The target is fatty acid-binding protein 2 from the swallowtail Papilio machaon. Its site is mostly a face of β-strands, bordered by loops and a helix.

Target sequence: MAFEGKVYVHDRDENFEGFVATLGLSEDNAQKLKNSKPNFKLEKNGDTYTTTTFSDKYNRVVTFKLNEEFDEAVVDGRNAKTTISLNGNTLTQVQKFDVGTVTTKREFFNDKMIVTINRTGWDGTATRYFKV

Starting 94-residue minibinder: GPSEEEIEEIAKKILEDVRERIKKKYGKDAEEAEKKFVKVLKVIIKNYLKNQNEEILNNLYWVLYWFDVDLDEKEKEALKEKLKKLIEELLKKQ

The two are predicted to dock like this:
């Protein structure tokens, strides 16, 4: 798999501020998210997958089995019912909230990762670009 | 397995160590912030119990970051170790 053994480092964004503006976060937390430049890795161990989103300030670790819904803690104290699938080199994360759904697709290449984010009720698309 | 109430009790014990910082940051909104803090920690504890992946406990640092709980690295590690011990004690009671 293209993601194995790699750390993807944030490079640049397109319309990520537009997505953040839809979340109803406090000003402080919106700034934290808009200014974030995370590192990302995906690891497989047996039938279990782990995503790690990290910086010098935190690690955010999500462990899951494909196509098996789980509870996920998300920003600002919100919790989602989350299902994650993998098709080829694209990891698709669907987070269901009381009032809508956020879909995040992560496409892995040997030298980069491209992330797209869409949500219910917003007609934009956010893109985050990562490099190895 | 552990009950919702038992998991919530662990989360509240962790909150106790950082409650004063949350009260200073959030003022009149502190009660709501405390509820959110407990709610997020409960999910982290449940995920740890389900998956037994030690790295899941590092999510405590992510929570501290979002709630602006300014602990140094030694304090964060001690809080994580406390969380781990409380979970281990709960599992022994099963």
């Amino acid at each position: 798999m293209a993601f194995e053994g790699k750390v993807y480092v944030h490079d640049r964004d397109e319309n990520f501020e537009g997505f953040v503006a839809t979340l109803g976060l406090s000003e402080d937390n919106a700034q934290k998210l808009k200014n974030s430049k995370p590192n990302f890795k995906l690891e497989k161990n047996g039938d279990t997958y782990t995503t790690t989103t990290f910086s010098d300030k935190y690690n955010r670790v999500v462990t899951f089995k494909l196509n098996e819904e789980f509870d996920e803690a998300v920003v600002d104290g919100r919790n989602a019912k989350t299902t994650i699938s993998l098709n080829g080199n694209t990891l698709t994360q669907v987070q269901k909230f009381d009032v809508g759904t956020v879909t995040t697709k992560r496409e892995f290449f040997n030298d980069k990762m491209i992330v797209t984010i869409n949500r219910t009720g917003w007609d934009g698309t956010a893109t985050r670009y990562f490099k190895v | 397995g552990p009950s919702e109430e038992e998991i919530e009790e662990i989360a509240k014990k962790i909150l106790e160590d950082v409650r004063e910082r949350i009260k200073k940051k959030y003022g009149k909104d502190a009660e709501e912030a405390e509820k959110k803090f407990v709610k997020v920690l409960k999910v982290i504890i449940k995920n740890y119990l389900k998956n037994q992946n030690e790295e899941i406990l590092n999510n405590l640092y992510w929570v501290l970051y979002w709630f602006d709980v300014d602990l140094d690295e030694k304090e964060k590690e001690a809080l994580k170790e406390k969380l781990k011990k409380l979970i281990e004690e709960l599992l022994k009671k099963q």

The binder lays helices 2 and 3 across target residues Lys57 to Asn79 and also reaches the target helix around Lys32. All structures and outcomes here come from prediction, and real binding may differ.

## Variant 1

E55R, N59D and W62F alter helix 3. Glu55 sits near the like-charged target Glu43, Asn59 hydrogen-bonds to the target Val61 backbone, and Trp62 covers target Tyr58, Arg60 and Ala73 to Val75.

Predicted affinity falls sharply. Arg55 gains a salt bridge to target Glu43 and Asp59 keeps the backbone bond, but Phe62 covers less. A charge beside the target backbone may be costly, though no mutation is isolated.

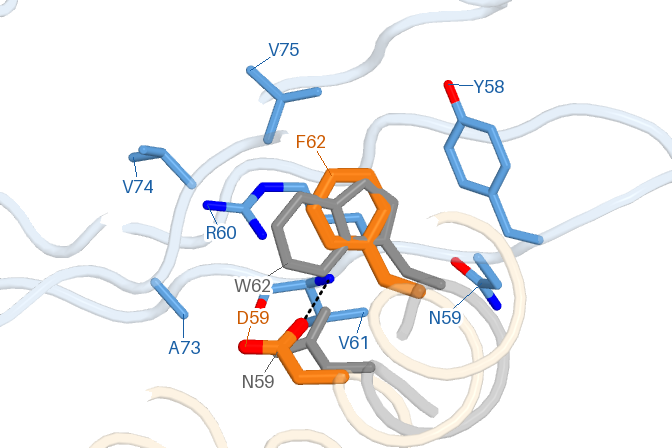
W62F and N59D near target Tyr58 to Val61 and Ala73 to Val75, with old side chains gray, new ones orange and target residues blue. Here and below, any dashes link polar atoms that lie close in one sampled model; some don't hold up in repeat predictions, and the text doesn't count them.

## Variant 2

V43T changes a helix 2 valine resting on target Asp71 to Ala73 and Asn79. Y65I replaces a ring against target Lys32, Lys57 and Tyr58, and D68N a loop residue salt-bridged to that Lys32.

The variant scores level with the start. Thr43, similar to valine in shape, hydrogen-bonds to target Asn79, while Ile65 and Asn68 still engage target Lys32, perhaps preserving enough.

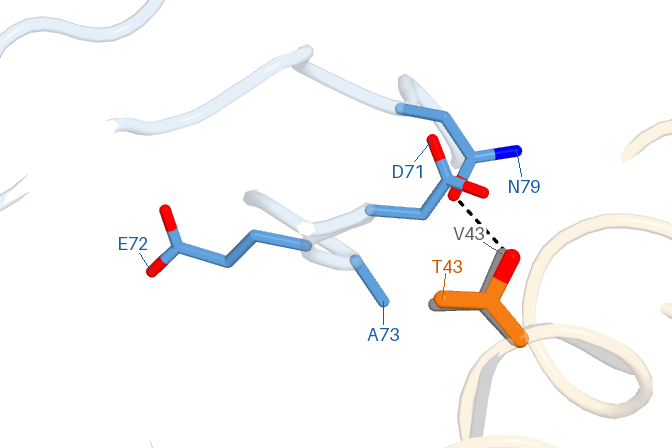
V43T beside target Asp71 to Ala73 and Asn79.

## Variant 3

K39N, in helix 2, replaces a lysine grazing target Gly77 and Asn79. W62I removes the broad indole, and D68E lengthens the partner of target Lys32.

The set is predicted to impair binding severely. The binder shifts, Asn39 makes no stable contact, and Ile62 reaches only target Tyr58 and Arg60. Glu68 loses the salt bridge yet stays near target Asp28, plausibly leaving uncompensated repulsion.

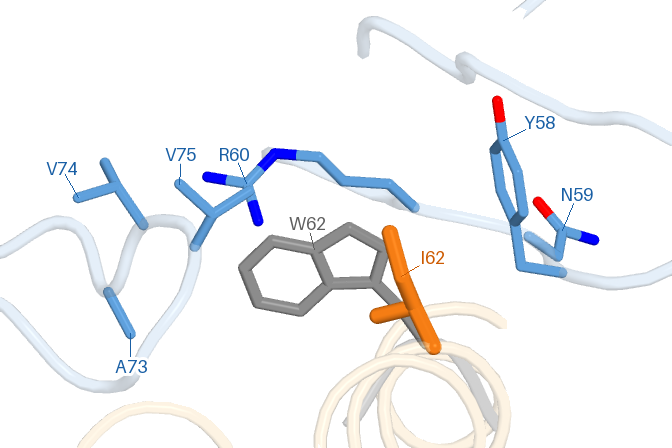
W62I between target Tyr58 to Arg60 and Ala73 to Val75.

## Variant 4

V40Y enlarges a helix 2 residue lying against target Gly77. V43T and W62Y change the two residues that meet target Ala73.

This combination scores below the start. Tyr40 bonds to the target Val74 backbone and Thr43 to target Asn79, but Tyr62 loses target Ala73 to Val75. The added hydrogen bonds apparently do not compensate.

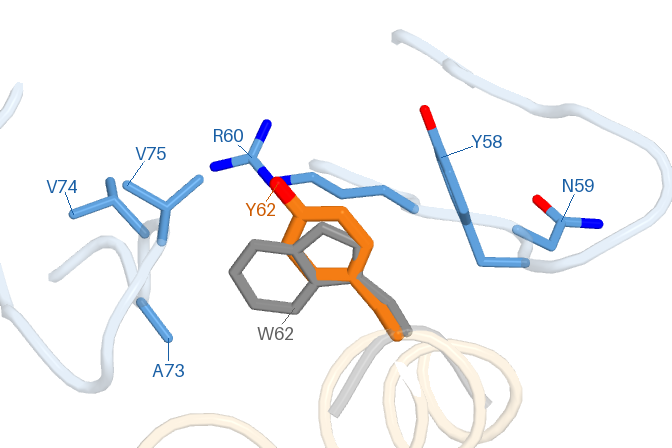
W62Y with target Tyr58 to Arg60 and Ala73 to Val75.

## Variant 5

V40S shrinks the valine by target Gly77. In helix 3, N58D and Y61L change residues that only skim the target, at Asn59 and at Lys57 and Tyr58 respectively.

The mutations are expected to enhance affinity, and this becomes the current lead. Binder Asp58 hydrogen-bonds to target Asn59, and binder Lys36 now meets target Asp76. Ser40 and Leu61 make little contact, so the new polar contacts are a plausible source of the gain.

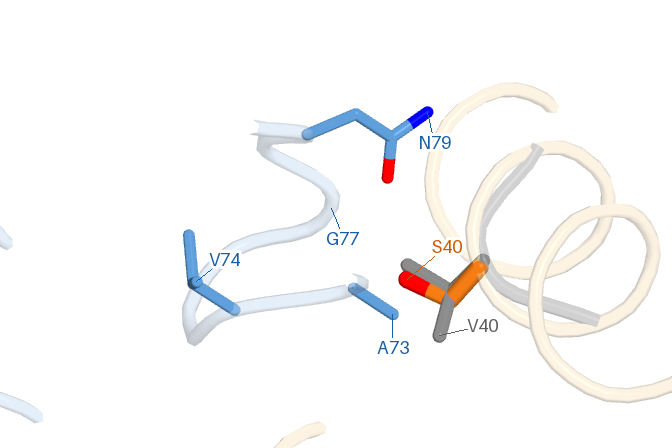
V40S near target Ala73, Val74, Gly77 and Asn79.

## Variant 6

N51F changes a helix 2 residue against target Thr63. In helix 3, W66Q replaces a ring touching target Asn29, Lys32, Leu33 and Val75, and F67L one brushing target Gly77.

Predicted affinity rises again, and all three mutations join the current lead. Phe51 spans target Thr63 and Phe64, Gln66 keeps target Val75 and bonds to the target Asp76 backbone, and Leu67 has no lasting contact. Binder Lys39 also gains a bond to target Asn79. The added nonpolar contact may help, but the credit cannot be divided.

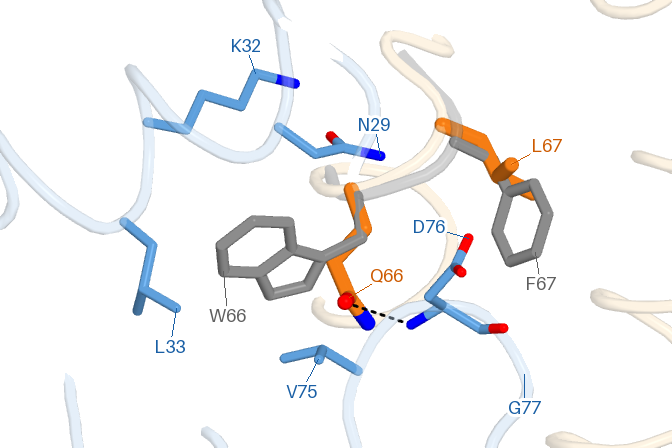
W66Q and F67L near target Asn29, Lys32, Leu33 and Val75 to Gly77.

## Variant 7

E55I removes the charge near target Glu43, I56E puts an acid in place of helix 3's contact with target Thr63, and Q66Y replaces the partner of target Asp76.

Predicted binding is essentially unchanged. Ile55 stays on target Val61, Glu56 hydrogen-bonds to target Thr63, and Tyr66 trades its backbone partner for target Asn29 and Lys32. Gains and losses may cancel.

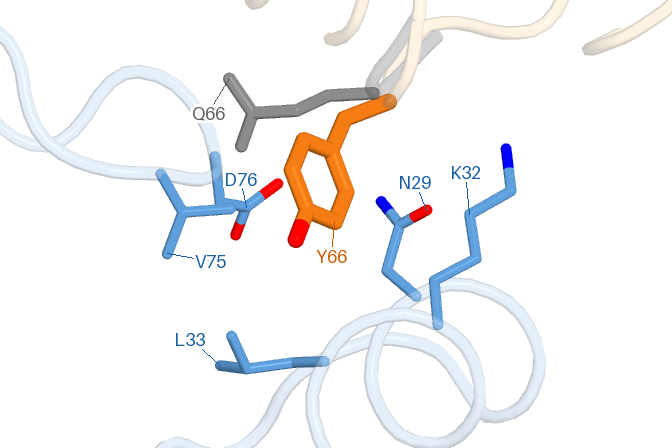
Q66Y among target Asn29, Lys32, Val75 and Asp76.

## Variant 8

K46R and K50I change helix 2 lysines loosely adjoining target Glu69 to Asp71. N59P replaces the amide bonded to target Val61.

The variant scores far below the current lead. Arg46 forms a salt bridge with target Asp71, while Ile50 finds no partner. Pro59 cannot make the backbone bond and may distort helix 3, making it the likeliest cause.

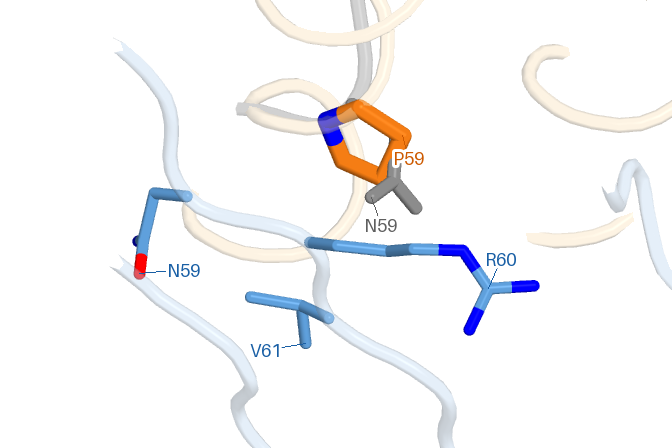
N59P opposite target Asn59, Arg60 and Val61.

## Variant 9

N47L, in helix 2, and N59I replace amides bonded to the target backbone at Asp71 and Val61. D58E lengthens the partner of target Asn59.

These changes are expected to reduce affinity greatly, and the binder can no longer be placed reliably. Neither leucine nor isoleucine has a hydrogen-bonding side chain, so both backbone anchors are presumably gone.

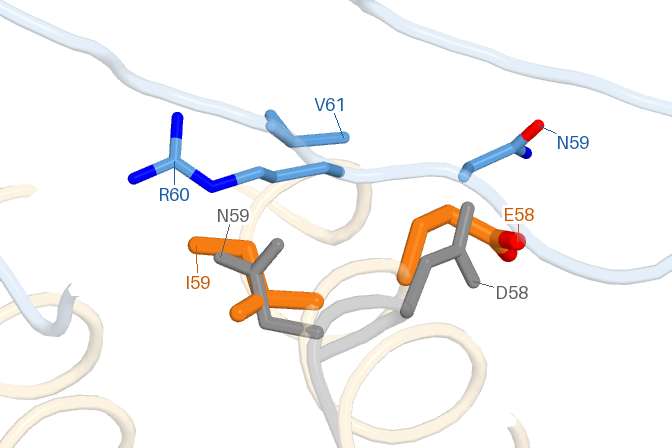
D58E and N59I near target Asn59 to Val61, overlaid on the earlier design's pose.

## Variant 10

K36Y removes helix 2's salt bridge to target Asp76, K39R changes the contact with target Asn79, and L61R replaces a leucine with no steady partner.

Predicted affinity falls. Tyr36 and Arg39 bond to the target backbone at Asp76 and Gly77, and Arg61 merely grazes target Tyr58. Binder Asp58 and Gln66 lose their hydrogen bonds, suggesting a disturbed polar network.

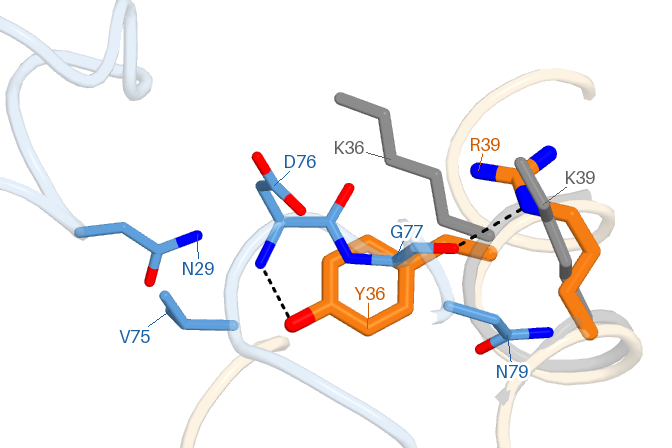
K36Y and K39R by target Val75 to Gly77 and Asn79.

## Variant 11

K36Q and K39R revisit the lysines at target Asp76 and Asn79, while N47Y replaces the amide bonded to target Asp71.

A large loss of affinity is predicted. Gln36 and Arg39 bond much as their counterparts did in variant 10. Tyr47 moves to target Val62, Thr63 and Phe70, and neighbouring binder contacts drop away. The steeper fall hints that the ring is a poor substitute for the amide.

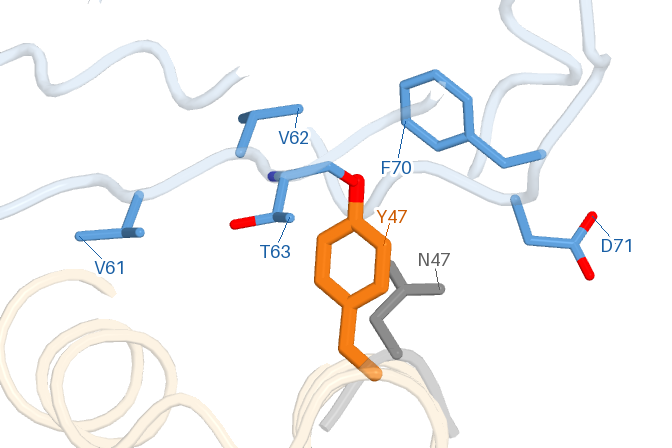
N47Y among target Val61 to Thr63, Phe70 and Asp71.

## Variant 12

N47F, D58H and D68Y put rings in place of the polar partners of target Asp71, Asn59 and Lys32.

The design scores well below the current lead, by a wide margin, and its placement is uncertain. Phe47 cannot supply the side-chain hydrogen bond, although the other rings could also contribute.

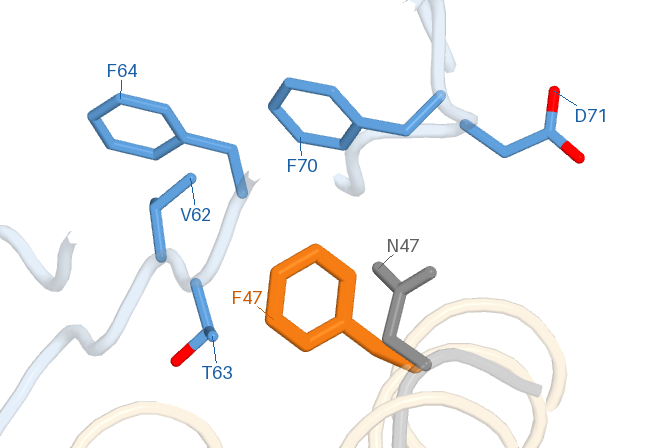
N47F near target Val62 to Phe64, Phe70 and Asp71, superposed on the earlier design's pose.

## Variant 13

W62F trims the indole over target Tyr58 and Val75, and D68S removes the salt bridge to target Lys32. K76E reverses a helix 4 charge just within reach of target Lys57.

Predicted affinity holds steady. Phe62 retains target Tyr58 and Arg60, Ser68 hydrogen-bonds to target Asp28 and Lys32, and Glu76 has no stable contact. Phenylalanine is tolerated here, which shifts suspicion in variant 1 toward its companions, though the background differs.

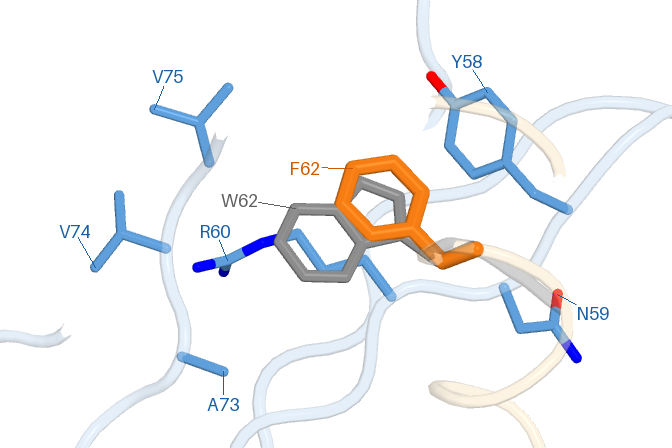
W62F with target Tyr58 to Arg60 and Ala73 to Val75.

## Variant 14

E55Q neutralizes the acid near target Glu43. Y65D and D68N change two partners of target Lys32, the tyrosine also touching target Lys57 and Tyr58.

The variant scores about the same as the current lead. Gln55 stays on target Val61, Asp65 takes over the salt bridge, and Asn68 bonds to target Asn29 and Lys32. That exposed lysine seems to accept several polar arrangements.

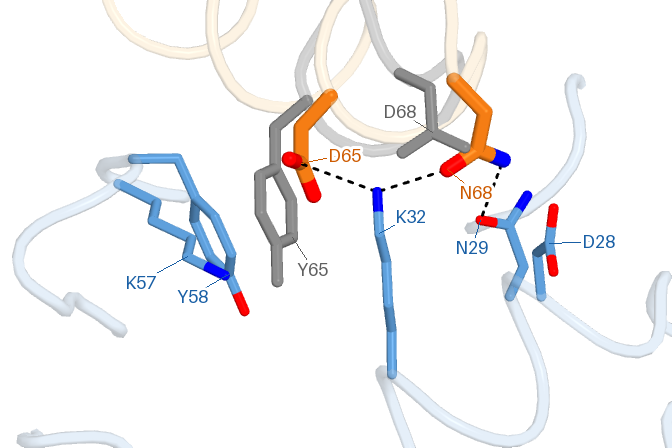
Y65D and D68N around target Asp28, Asn29, Lys32, Lys57 and Tyr58.

## Variant 15

V43A shortens the valine over target Asp71 to Ala73, while N47P and N59E replace the amides bonded to target Asp71 and Val61.

Predicted affinity falls steeply, and no dependable binding position emerges. Both asparagines are lost, and proline may also disrupt helix 2.

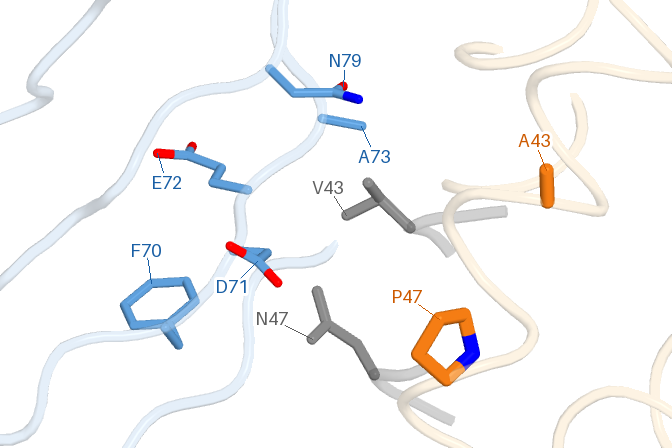
V43A and N47P near target Phe70 to Ala73 and Asn79, laid onto the earlier design's pose.

## Variant 16

K46Y changes a marginal contact with target Asp71, L61V a residue without a steady partner, and W62V the indole bridging target Tyr58 and Val75.

No clear change in binding is predicted. Tyr46 and Val61 make little or no contact, and Val62 still meets target Tyr58 and Arg60. Tryptophan's wider reach appears dispensable in this background.

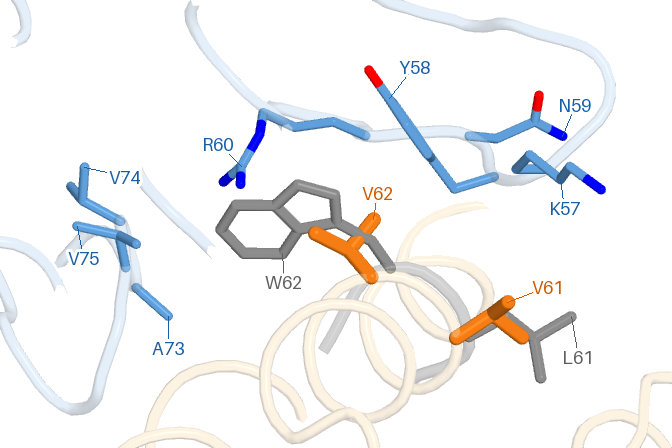
W62V and L61V near target Lys57 to Arg60 and Ala73 to Val75.

## What the target wants

The best design is variant 6, carrying V40S, N51F, N58D, Y61L, W66Q and F67L. It is predicted to bind far better than the start, with a confidently modelled interface.

Final sequence: GPSEEEIEEIAKKILEDVRERIKKKYGKDAEEAEKKFVKSLKVIIKNYLKFQNEEILDNLLWVLYQLDVDLDEKEKEALKEKLKKLIEELLKKQ

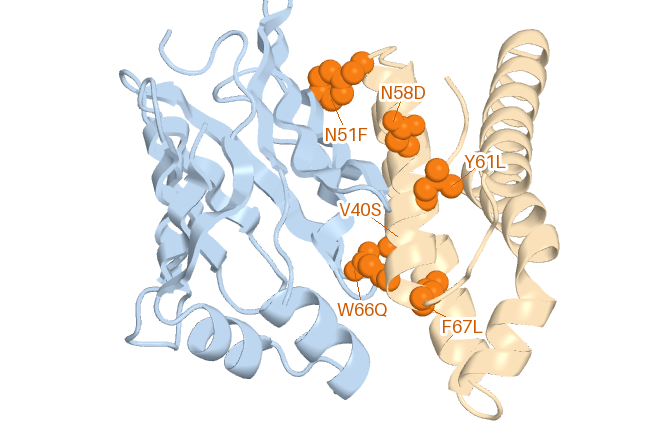
The final complex, target pale blue and binder pale orange, with side chains that differ from the start as orange spheres.

Above all, the predictions favor asparagines at binder positions 47 and 59, hydrogen-bonded to the target backbone at Asp71 and Val61. Every variant replacing either scores far lower, although always with other mutations present.

Around them, the models favor binder Lys36 at target Asp76, Lys39 at target Asn79, Asp58 at target Asn59, Phe51 against target Phe64, and a compact valine or threonine at 43. Binder position 62 keeps a nonpolar contact with target Tyr58 and Arg60, but in the final background it need not be tryptophan. Positions 55, 56, 65 and 66 tolerate varied chemistry, and 68 accepts a short polar side chain facing target Lys32.

The predictions argue against prolines in the contact helices and against acids, rings or aliphatic groups replacing the two asparagines. They also caution against trusting a new salt bridge or hydrogen bond when established contacts are given up alongside it.